The target is the bacterial Immunity protein 10: MAKVNFKANVSHASKNSKDNYYMVGFANDKYDVDNYILFQKPITLRTDDDPDADINGLYAECNGDQCYNQVKKIIMTNGKFEIEVSDSLITVDISNIKLNKRIIGYMKEIFGDLLELKLTKEIVNKA

The starting binder is a nanobody, numbered sequentially along its chain: DVQLQASGGGSVQAGGSLRLSCVASQNIDFSNLAGWYRQVPGSQRERVALIFFFGIGVAGSVEGRFTISRDNAKNSIYLQMNNLKPEDSAVYYCRAQKRSWYWGQGTQVTVSS

A model of the two together, with the target as the first chain:
């Protein structure tokens, strides 16, 4: 996955129960997307699913480059979202994004222990 | 096990138009992330147009000439290509994302001077 830095003006978080995944994403613009990053993780695994298989893991995509289970660490502050993925560092300026409990909650579902929140008083231990 | 079938390619003179179609079968749809990419031999596959649940992005080189659209009832996406140029000649691939990435086989577009 290539090294990328961009400023986000759009965010998304959702739970798709029908298709069995959580999703979080950021993009530079709603109408003229040049840069984006998105993540998906299964809500539950089927009985015969291999939890280590790529399709059952943490999906990440940035600007068309995709990987499974390659996210090593996520650090989020009030203005910055940093992703260590494979051998690359991706930095998203999220200073224009209003983080809320829903977005943070879905990030916790997707990233689990990979996520380190360094937010103000609304962070980490409020849930 | 899911197939994306791209079609609508062909040969056309510069200034002409083509409309590419991509239909998904089975349990794949285009409601999340979908789009069109293209590749010239010896080059990396490049993004042409994407359609997201939160936006649309079109590559600068084709802005104003290419339009992506989606028809959920027909489980299809389209790429309307107008004012085609020789540098638009490539294999065009459709792509859909649903917990995984699926690629079409590709359809050749050839634009002659």
């Amino acid at each position: 996955m290539a090294k990328v830095n961009f400023k986000a003006n759009v965010s998304h978080a959702s739970k798709n129960s029908k298709d069995n995944y959580y999703m979080v994403g950021f993009a530079n613009d709603k109408y003229d997307v040049d840069n984006y990053i998105l993540f998906q993780k299964p809500i539950t695994l089927r009985t015969d699913d291999d939890p280590d298989a790529d399709i059952n893991g943490l999906y990440a995509e940035c600007n068309g480059d995709q990987c499974y289970n390659q996210v090593k660490k996520i650090i989020m502050t009030n203005g910055k979202f940093e992703i260590e993925v494979s051998d690359s560092l991706i930095t998203v300026d999220i200073s224009n994004i209003k983080l809320n409990k829903r977005i943070i909650g879905y990030m916790k579902e997707i990233f689990g222990d990979l996520l380190e929140l360094k937010l103000t008083k609304e962070i980490v231990n409020k849930a | 096990d899911v197939q994306l079938q791209a079609s609508g390619g062909g040969s056309v003179q510069a200034g002409g138009s083509l409309r590419l179609s991509c239909v998904a079968s089975q349990n794949i749809d285009f409601s999340n992330l979908a789009g069109w990419y293209r590749q010239v031999p010896g080059s990396q596959r490049e993004r042409v147009a994407l359609i997201f649940f939160f936006g649309i992005g079109v590559a600068g080189s084709v802005e104003g000439r290419f339009t992506i659209s989606r028809d959920n009832a027909k489980n299809s996406i389209y790429l309307q290509m107008n004012n085609l140029k020789p540098e638009d000649s490539a294999v065009y691939y459709c792509r859909a994302q649903k917990r995984s990435w699926y690629w079409g086989q590709g359809t050749q577009v050839t634009v002659s001077s």

All structures and binding outcomes here are computed predictions, not measurements.

## Round 1: K98H and W101A

In the binder's CDR3, K98 forms a salt bridge with the target's D19, while W101 hydrogen-bonds to the target's Y59, E61 and Q66. The predicted change in binding is a large increase, and this variant becomes the current lead.

H98 still rests against D19 without the salt bridge, and A101 only grazes Y59 and Q66. Lost contacts do not explain a gain. Perhaps removing the bulky tryptophan lets the loop settle, but neither substitution is tested alone.

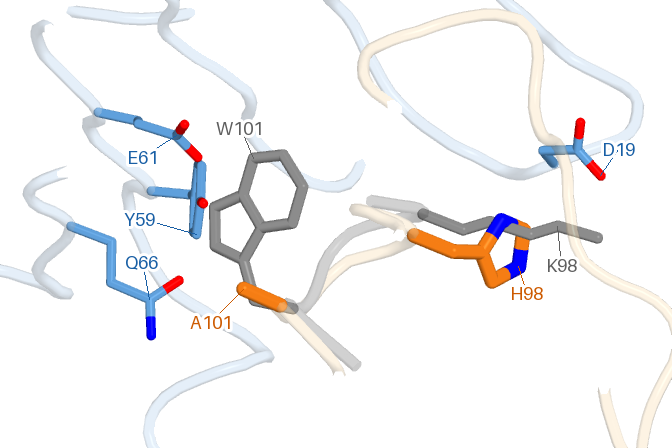
K98H and W101A near the target's D19, Y59, E61 and Q66, with old side chains gray, new ones orange and target residues blue. Throughout, dashed lines are the polar contacts of just the one model drawn; some don't hold up in repeat predictions, and the text doesn't count them.

## Round 2: R95N and Q97E

Also in CDR3, R95 pairs with the target's E61, and Q97 hydrogen-bonds to the target's Q40 and lies against Y59. According to the prediction, these substitutions make the binder far worse at holding the target.

No reliable binding arrangement emerges. Removing a positive charge and adding a negative one near the acidic E61 plausibly turns attraction into repulsion.

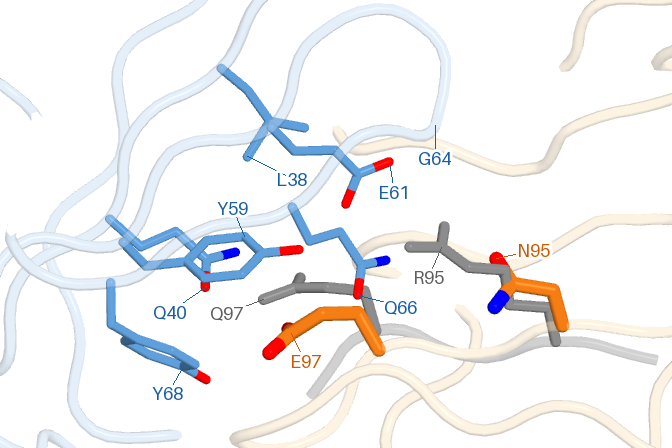
R95N and Q97E near the target's Q40, Y59 and E61.

## Round 3: R99F

The binder's R99 presses against the target's R46, another positive charge, and its backbone bonds to the target's Y68. In the model, the R99F variant seems to bind more strongly, and it becomes the current lead.

F99 nestles against the target's Y21, Q40, P42 and R46, and its backbone bond moves to Q40. The neutral ring probably removes repulsion while making good contact with the tyrosine and proline.

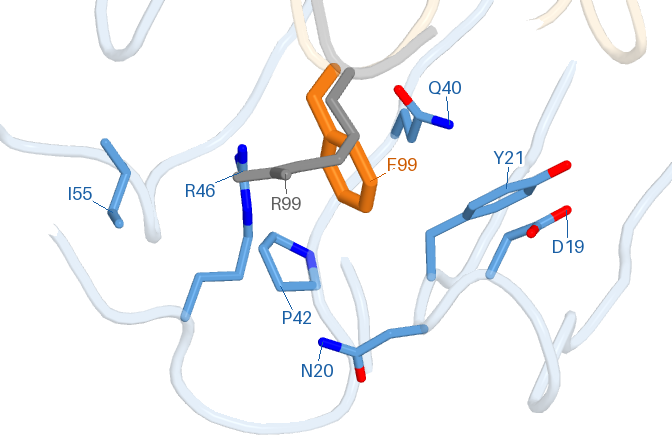
R99F among the target's Y21, Q40, P42 and R46.

## Round 4: F53Y and F99M

F53, in CDR2, rests on the target's H12 and M23, while F99 fills its new site. Predicted binding under these substitutions is severely impaired.

Y53 keeps both partners. M99 retains Y21 and P42 but leaves Q40 and R46, its backbone bonding to Y68 instead. A flexible methionine may fill the site less well than a ring, though the added hydroxyl at 53 could also cost something.

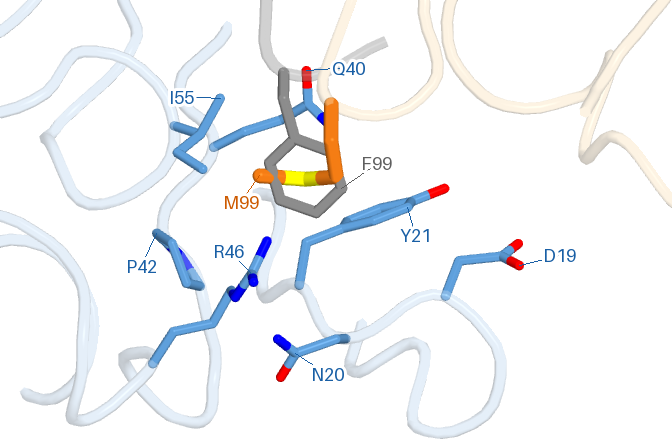
F99M near the target's Y21, Q40 and P42.

## Round 5: S31K and F52T

S31, in CDR1, has no stable target contact, whereas F52, in CDR2, lies against the target's V33 and Y36. The computed effect is a much looser hold.

K31 merely brushes the target's N16 and Y21, and T52 skims K30 and V33. The binder's L50 also loses Y36. The likeliest cause is that threonine is too small and polar to cover this hydrophobic patch.

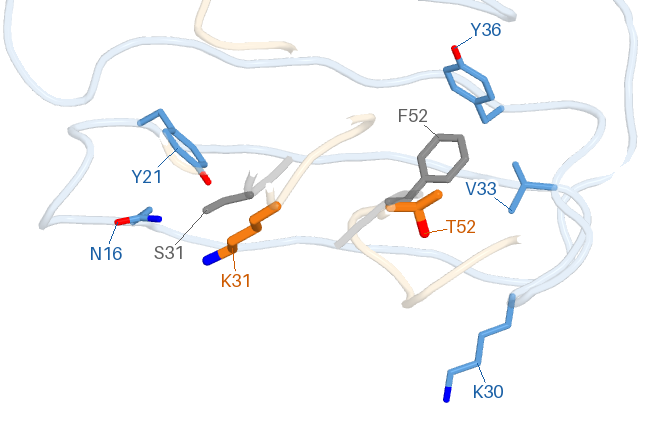
S31K and F52T near the target's Y21, V33 and Y36.

## Round 6: F99L and S100E

F99 sits in the target's Y21 and P42 site, while its neighbor S100 hardly reaches the target's Y59. Checked in silico, the pair looks like a major downgrade.

L99 keeps most of the ring's partners, and E100 only grazes the target's R46 and I55. The glutamate may bring a charge near the interface without a firm partner, but leucine could share the blame.

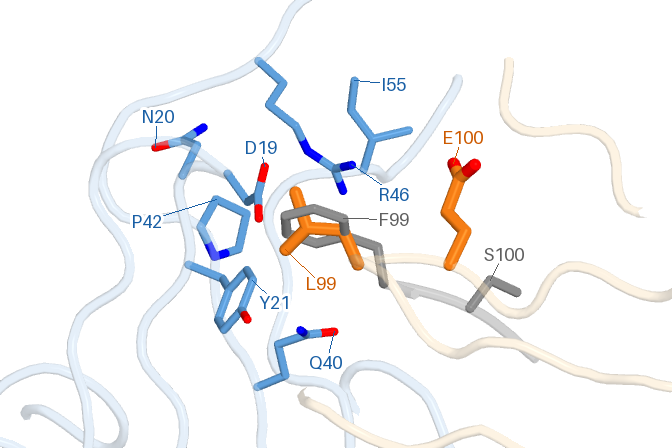
F99L and S100E near the target's Y21, P42, R46 and I55.

## Round 7: S100G

This round changes only S100, with its faint contact to the target's Y59. The prediction shows a decrease in binding.

G100 makes only glancing contacts. Farther away, the binder's I56 loses backbone bonds to the target's D32 and V33, and L50 leaves Y36. The effect may be indirect, through how the binder sits, and so could depend on the surrounding sequence.

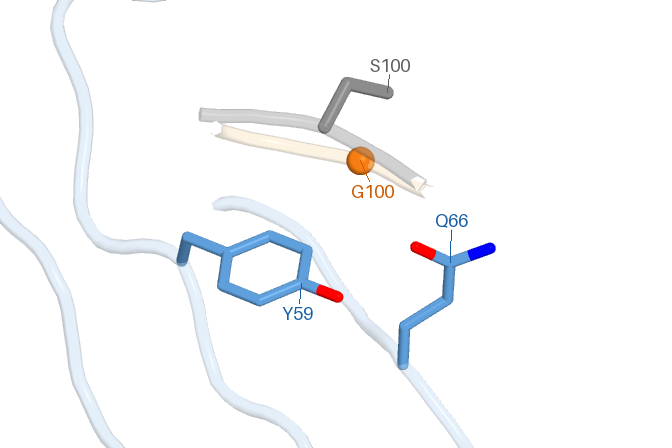
S100G near the target's Y59 and Q66.

## Round 8: R95Y and F99I

R95 supplies the salt bridge to the target's E61, and F99 contacts the target's Y21, Q40, P42 and R46. The prediction has these substitutions making the binder worse at holding the target.

Y95 hydrogen-bonds to the target's Y59, E61 and Q66, while I99 loses Q40 and P42. The new bonds apparently cannot offset giving up both the charge pair and the ring.

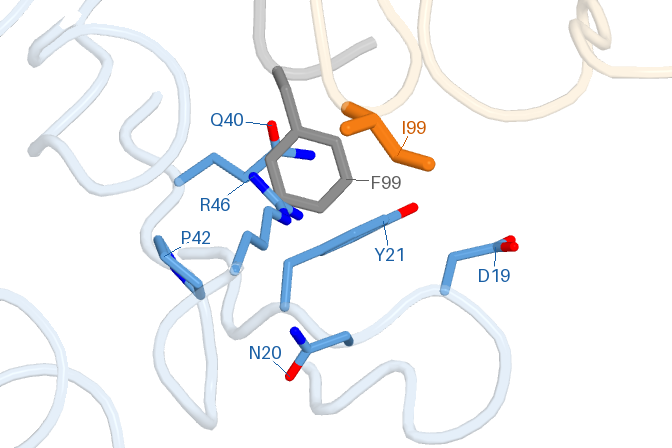
F99I near the target's Y21, Q40, P42 and R46.

## Round 9: I56M and F99R

I56, in CDR2, makes backbone-to-backbone hydrogen bonds with the target's K30, D32 and V33, while F99 holds the Y21 and P42 site. The modelled variant appears to bind far less strongly than the current lead.

The binder shifts, and M56 only brushes the target's K30 and Y31. R99 gains a salt bridge to the target's D48 but again crowds R46. Restoring arginine probably undoes round 3, and the lost backbone pairing may compound the damage.

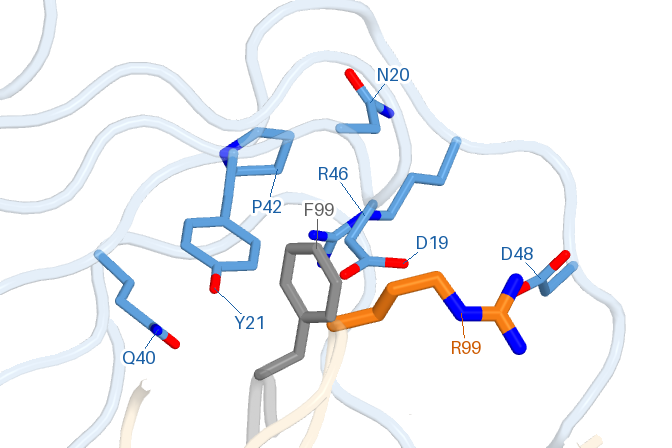
F99R near the target's Y21, R46 and D48.

## Round 10: D29N and G57S

D29, in CDR1, lies near the target's similarly charged D19, and G57, in CDR2, skims the target's D32 and V33. Predicted binding is about preserved, and the current lead stays.

N29 hydrogen-bonds to the target's D19 and Y21, while S57 bonds to the backbone of Y31 and touches V33. The binder's I56 loses its bond to D32, so gains and losses may cancel.

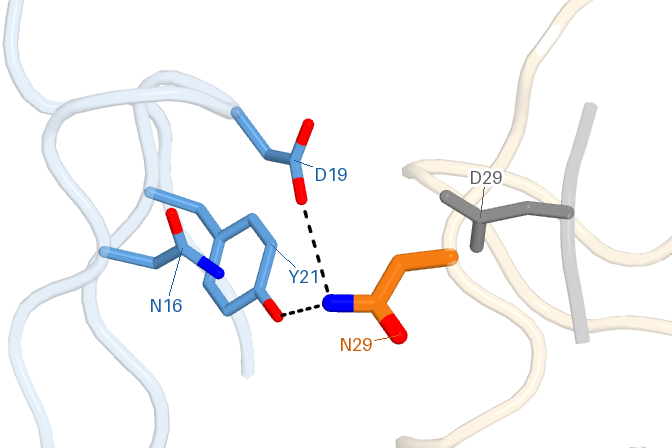
D29N near the target's N16, D19 and Y21.

## Round 11: I56G and S100I

I56 pairs with the target's backbone along the K30 to V33 loop, and S100 has little contact. The expected effect is a far looser hold.

G56 keeps only the K30 bond, while I100 meets the target's Y68. Both methionine and glycine at 56 accompany lost pairing, suggesting that the β-branched isoleucine helps keep the backbone extended. Neither is tested alone.

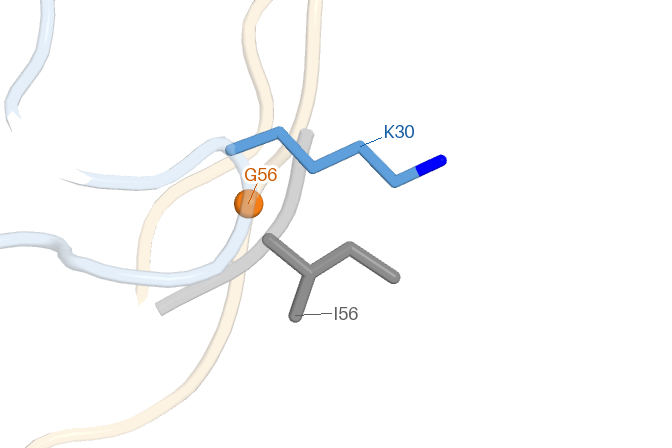
I56G beside the target's K30.

## Round 12: F54V and Q97S

F54, in CDR2, covers the target's V10, H12 and A27, and Q97 engages the target's Q40 and Y59. In silico, this looks like a steep downgrade.

V54 only grazes the target's K30, and S97 trades both partners for a bond to E61. The binder's I56 also loses its bonds to D32 and V33. Shortening side chains in both loops may loosen the fit, but their separate effects are unknown.

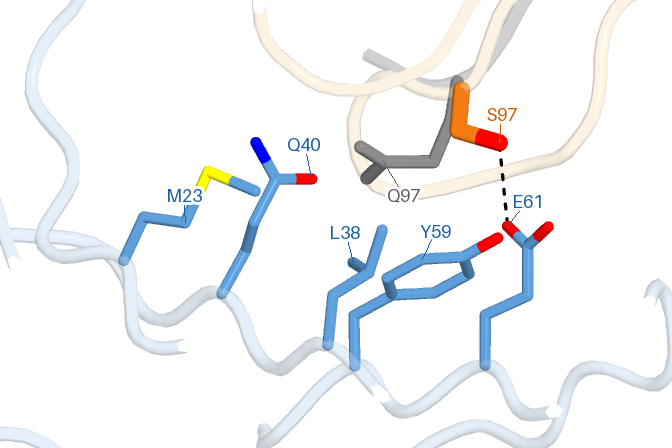
Q97S near the target's Q40, Y59 and E61.

## Round 13: G57S

G57, in light contact with the target's D32 and V33, now changes alone. The prediction shows essentially no change in binding, so the current lead stands.

S57 again bonds to the target's Y31 backbone and touches V33, while the binder's N32, L33 and L50 each lose some packing. Comparison with round 10 suggests that D29N also matters little.

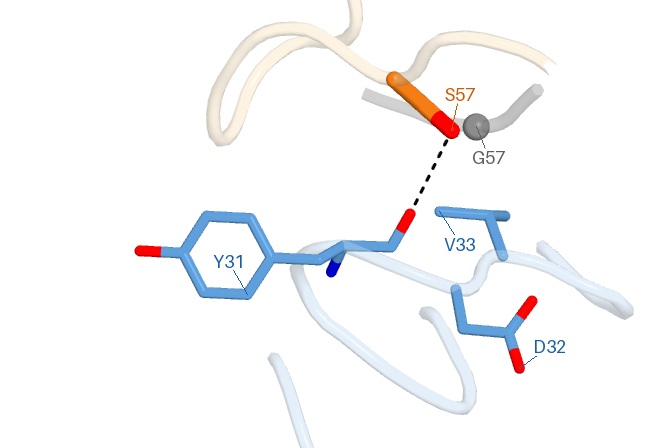
G57S beside the target's Y31, D32 and V33.

## Round 14: Q97S and F99L

Both Q97 and F99 hydrogen-bond to the target's Q40, the latter through its backbone. By the prediction, the substitutions leave the binder worse at holding the target.

S97 bonds to the target's Y59 and E61 but loses Q40. L99 keeps all the ring's partners and adds K41. Serine may be too short to reach Q40, and leucine may touch the same residues as phenylalanine with a poorer fit.

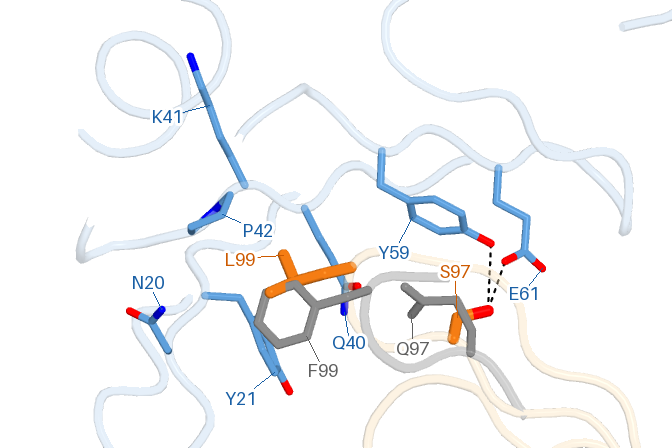
Q97S and F99L near the target's Y21, Q40, Y59 and E61.

## Round 15: N32Y

N32, in CDR1, hydrogen-bonds to the target's Y21 and fits against M23. The N32Y variant seems, in the model, to bind much less strongly than the current lead.

The prediction cannot place the binder with confidence. Tyrosine is probably too large for the space that asparagine occupies.

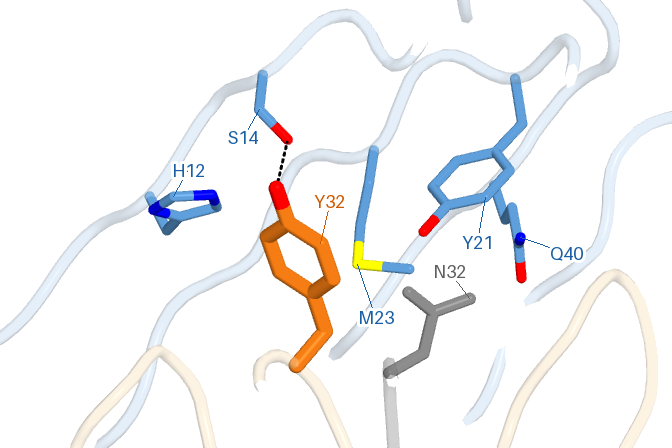
N32Y near the target's Y21 and M23.

## Round 16: F99P and A101G

F99 provides ring packing and a backbone bond to the target's Q40, while A101 lightly touches the target's Y59 and Q66. Binding is predicted to be heavily impaired.

No dependable complex forms in the model. Proline removes the aromatic ring and the backbone NH, and glycine adds flexibility, so the pair may distort CDR3.

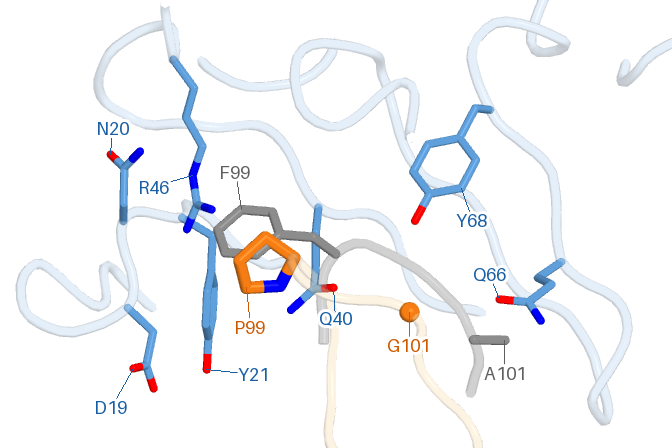
F99P and A101G near the target's Y21, Q40 and Q66.

## Round 17: F54V and S100G

F54 rests on the target's V10, H12 and A27, and S100 scarcely contacts the target's Y59. The computed effect is a tighter hold, and this variant becomes the current lead.

Neither new residue makes much contact. However, the binder's F52 now reaches the target's G25 and F26, and framework residue R47 gains a salt bridge to the target's D34. The smaller valine may let F52 settle deeper. Since S100G loses alone and F54V loses alongside Q97S, the benefit appears to depend on the combination.

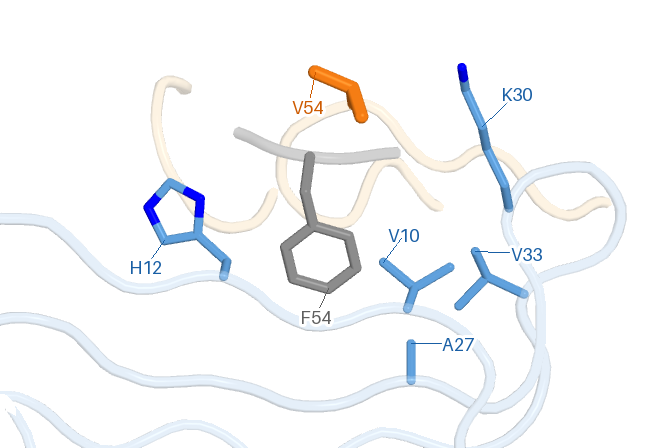
F54V near the target's V10, H12, A27 and K30.

## What the predictions favor

The best design carries K98H, W101A, R99F, F54V and S100G, and is predicted to bind far better than the start: DVQLQASGGGSVQAGGSLRLSCVASQNIDFSNLAGWYRQVPGSQRERVALIFFVGIGVAGSVEGRFTISRDNAKNSIYLQMNNLKPEDSAVYYCRAQHFGAYWGQGTQVTVSS

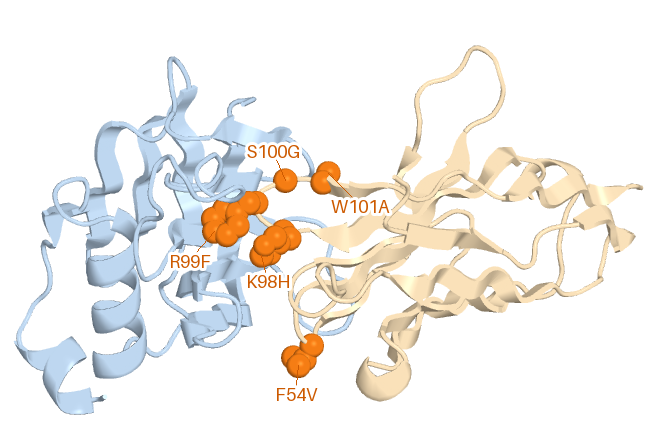
The final complex, with the target pale blue, the binder pale orange and side chains that differ from the start as orange spheres.

The predictions favor hydrophobic coverage of the target's strands. The binder's F52 spans G25 to A27 and Y36 to L38, supported by L33 and L50, while F53 covers H12 and M23. Position 99 favors phenylalanine against the target's Y21, Q40 and P42, the only gain traced to a single substitution.

Polar contacts frame this surface. The binder's R95 and R47 pair with the target's E61 and D34, Q97 reaches Q40, a compact N32 bonds to Y21, and I56 pairs with the backbone of the K30 to V33 loop. Small residues at 54, 100 and 101 work in the final combination, and positions 29 and 57 tolerate modest changes.

The predictions argue against positive charge at 99 and bulk at 32. On evidence from paired substitutions, they also disfavor acidic residues near the target's E61, shrinking F52 or Q97, replacing I56, and proline at 99. Extra hydrogen bonds alone do not ensure better predicted binding.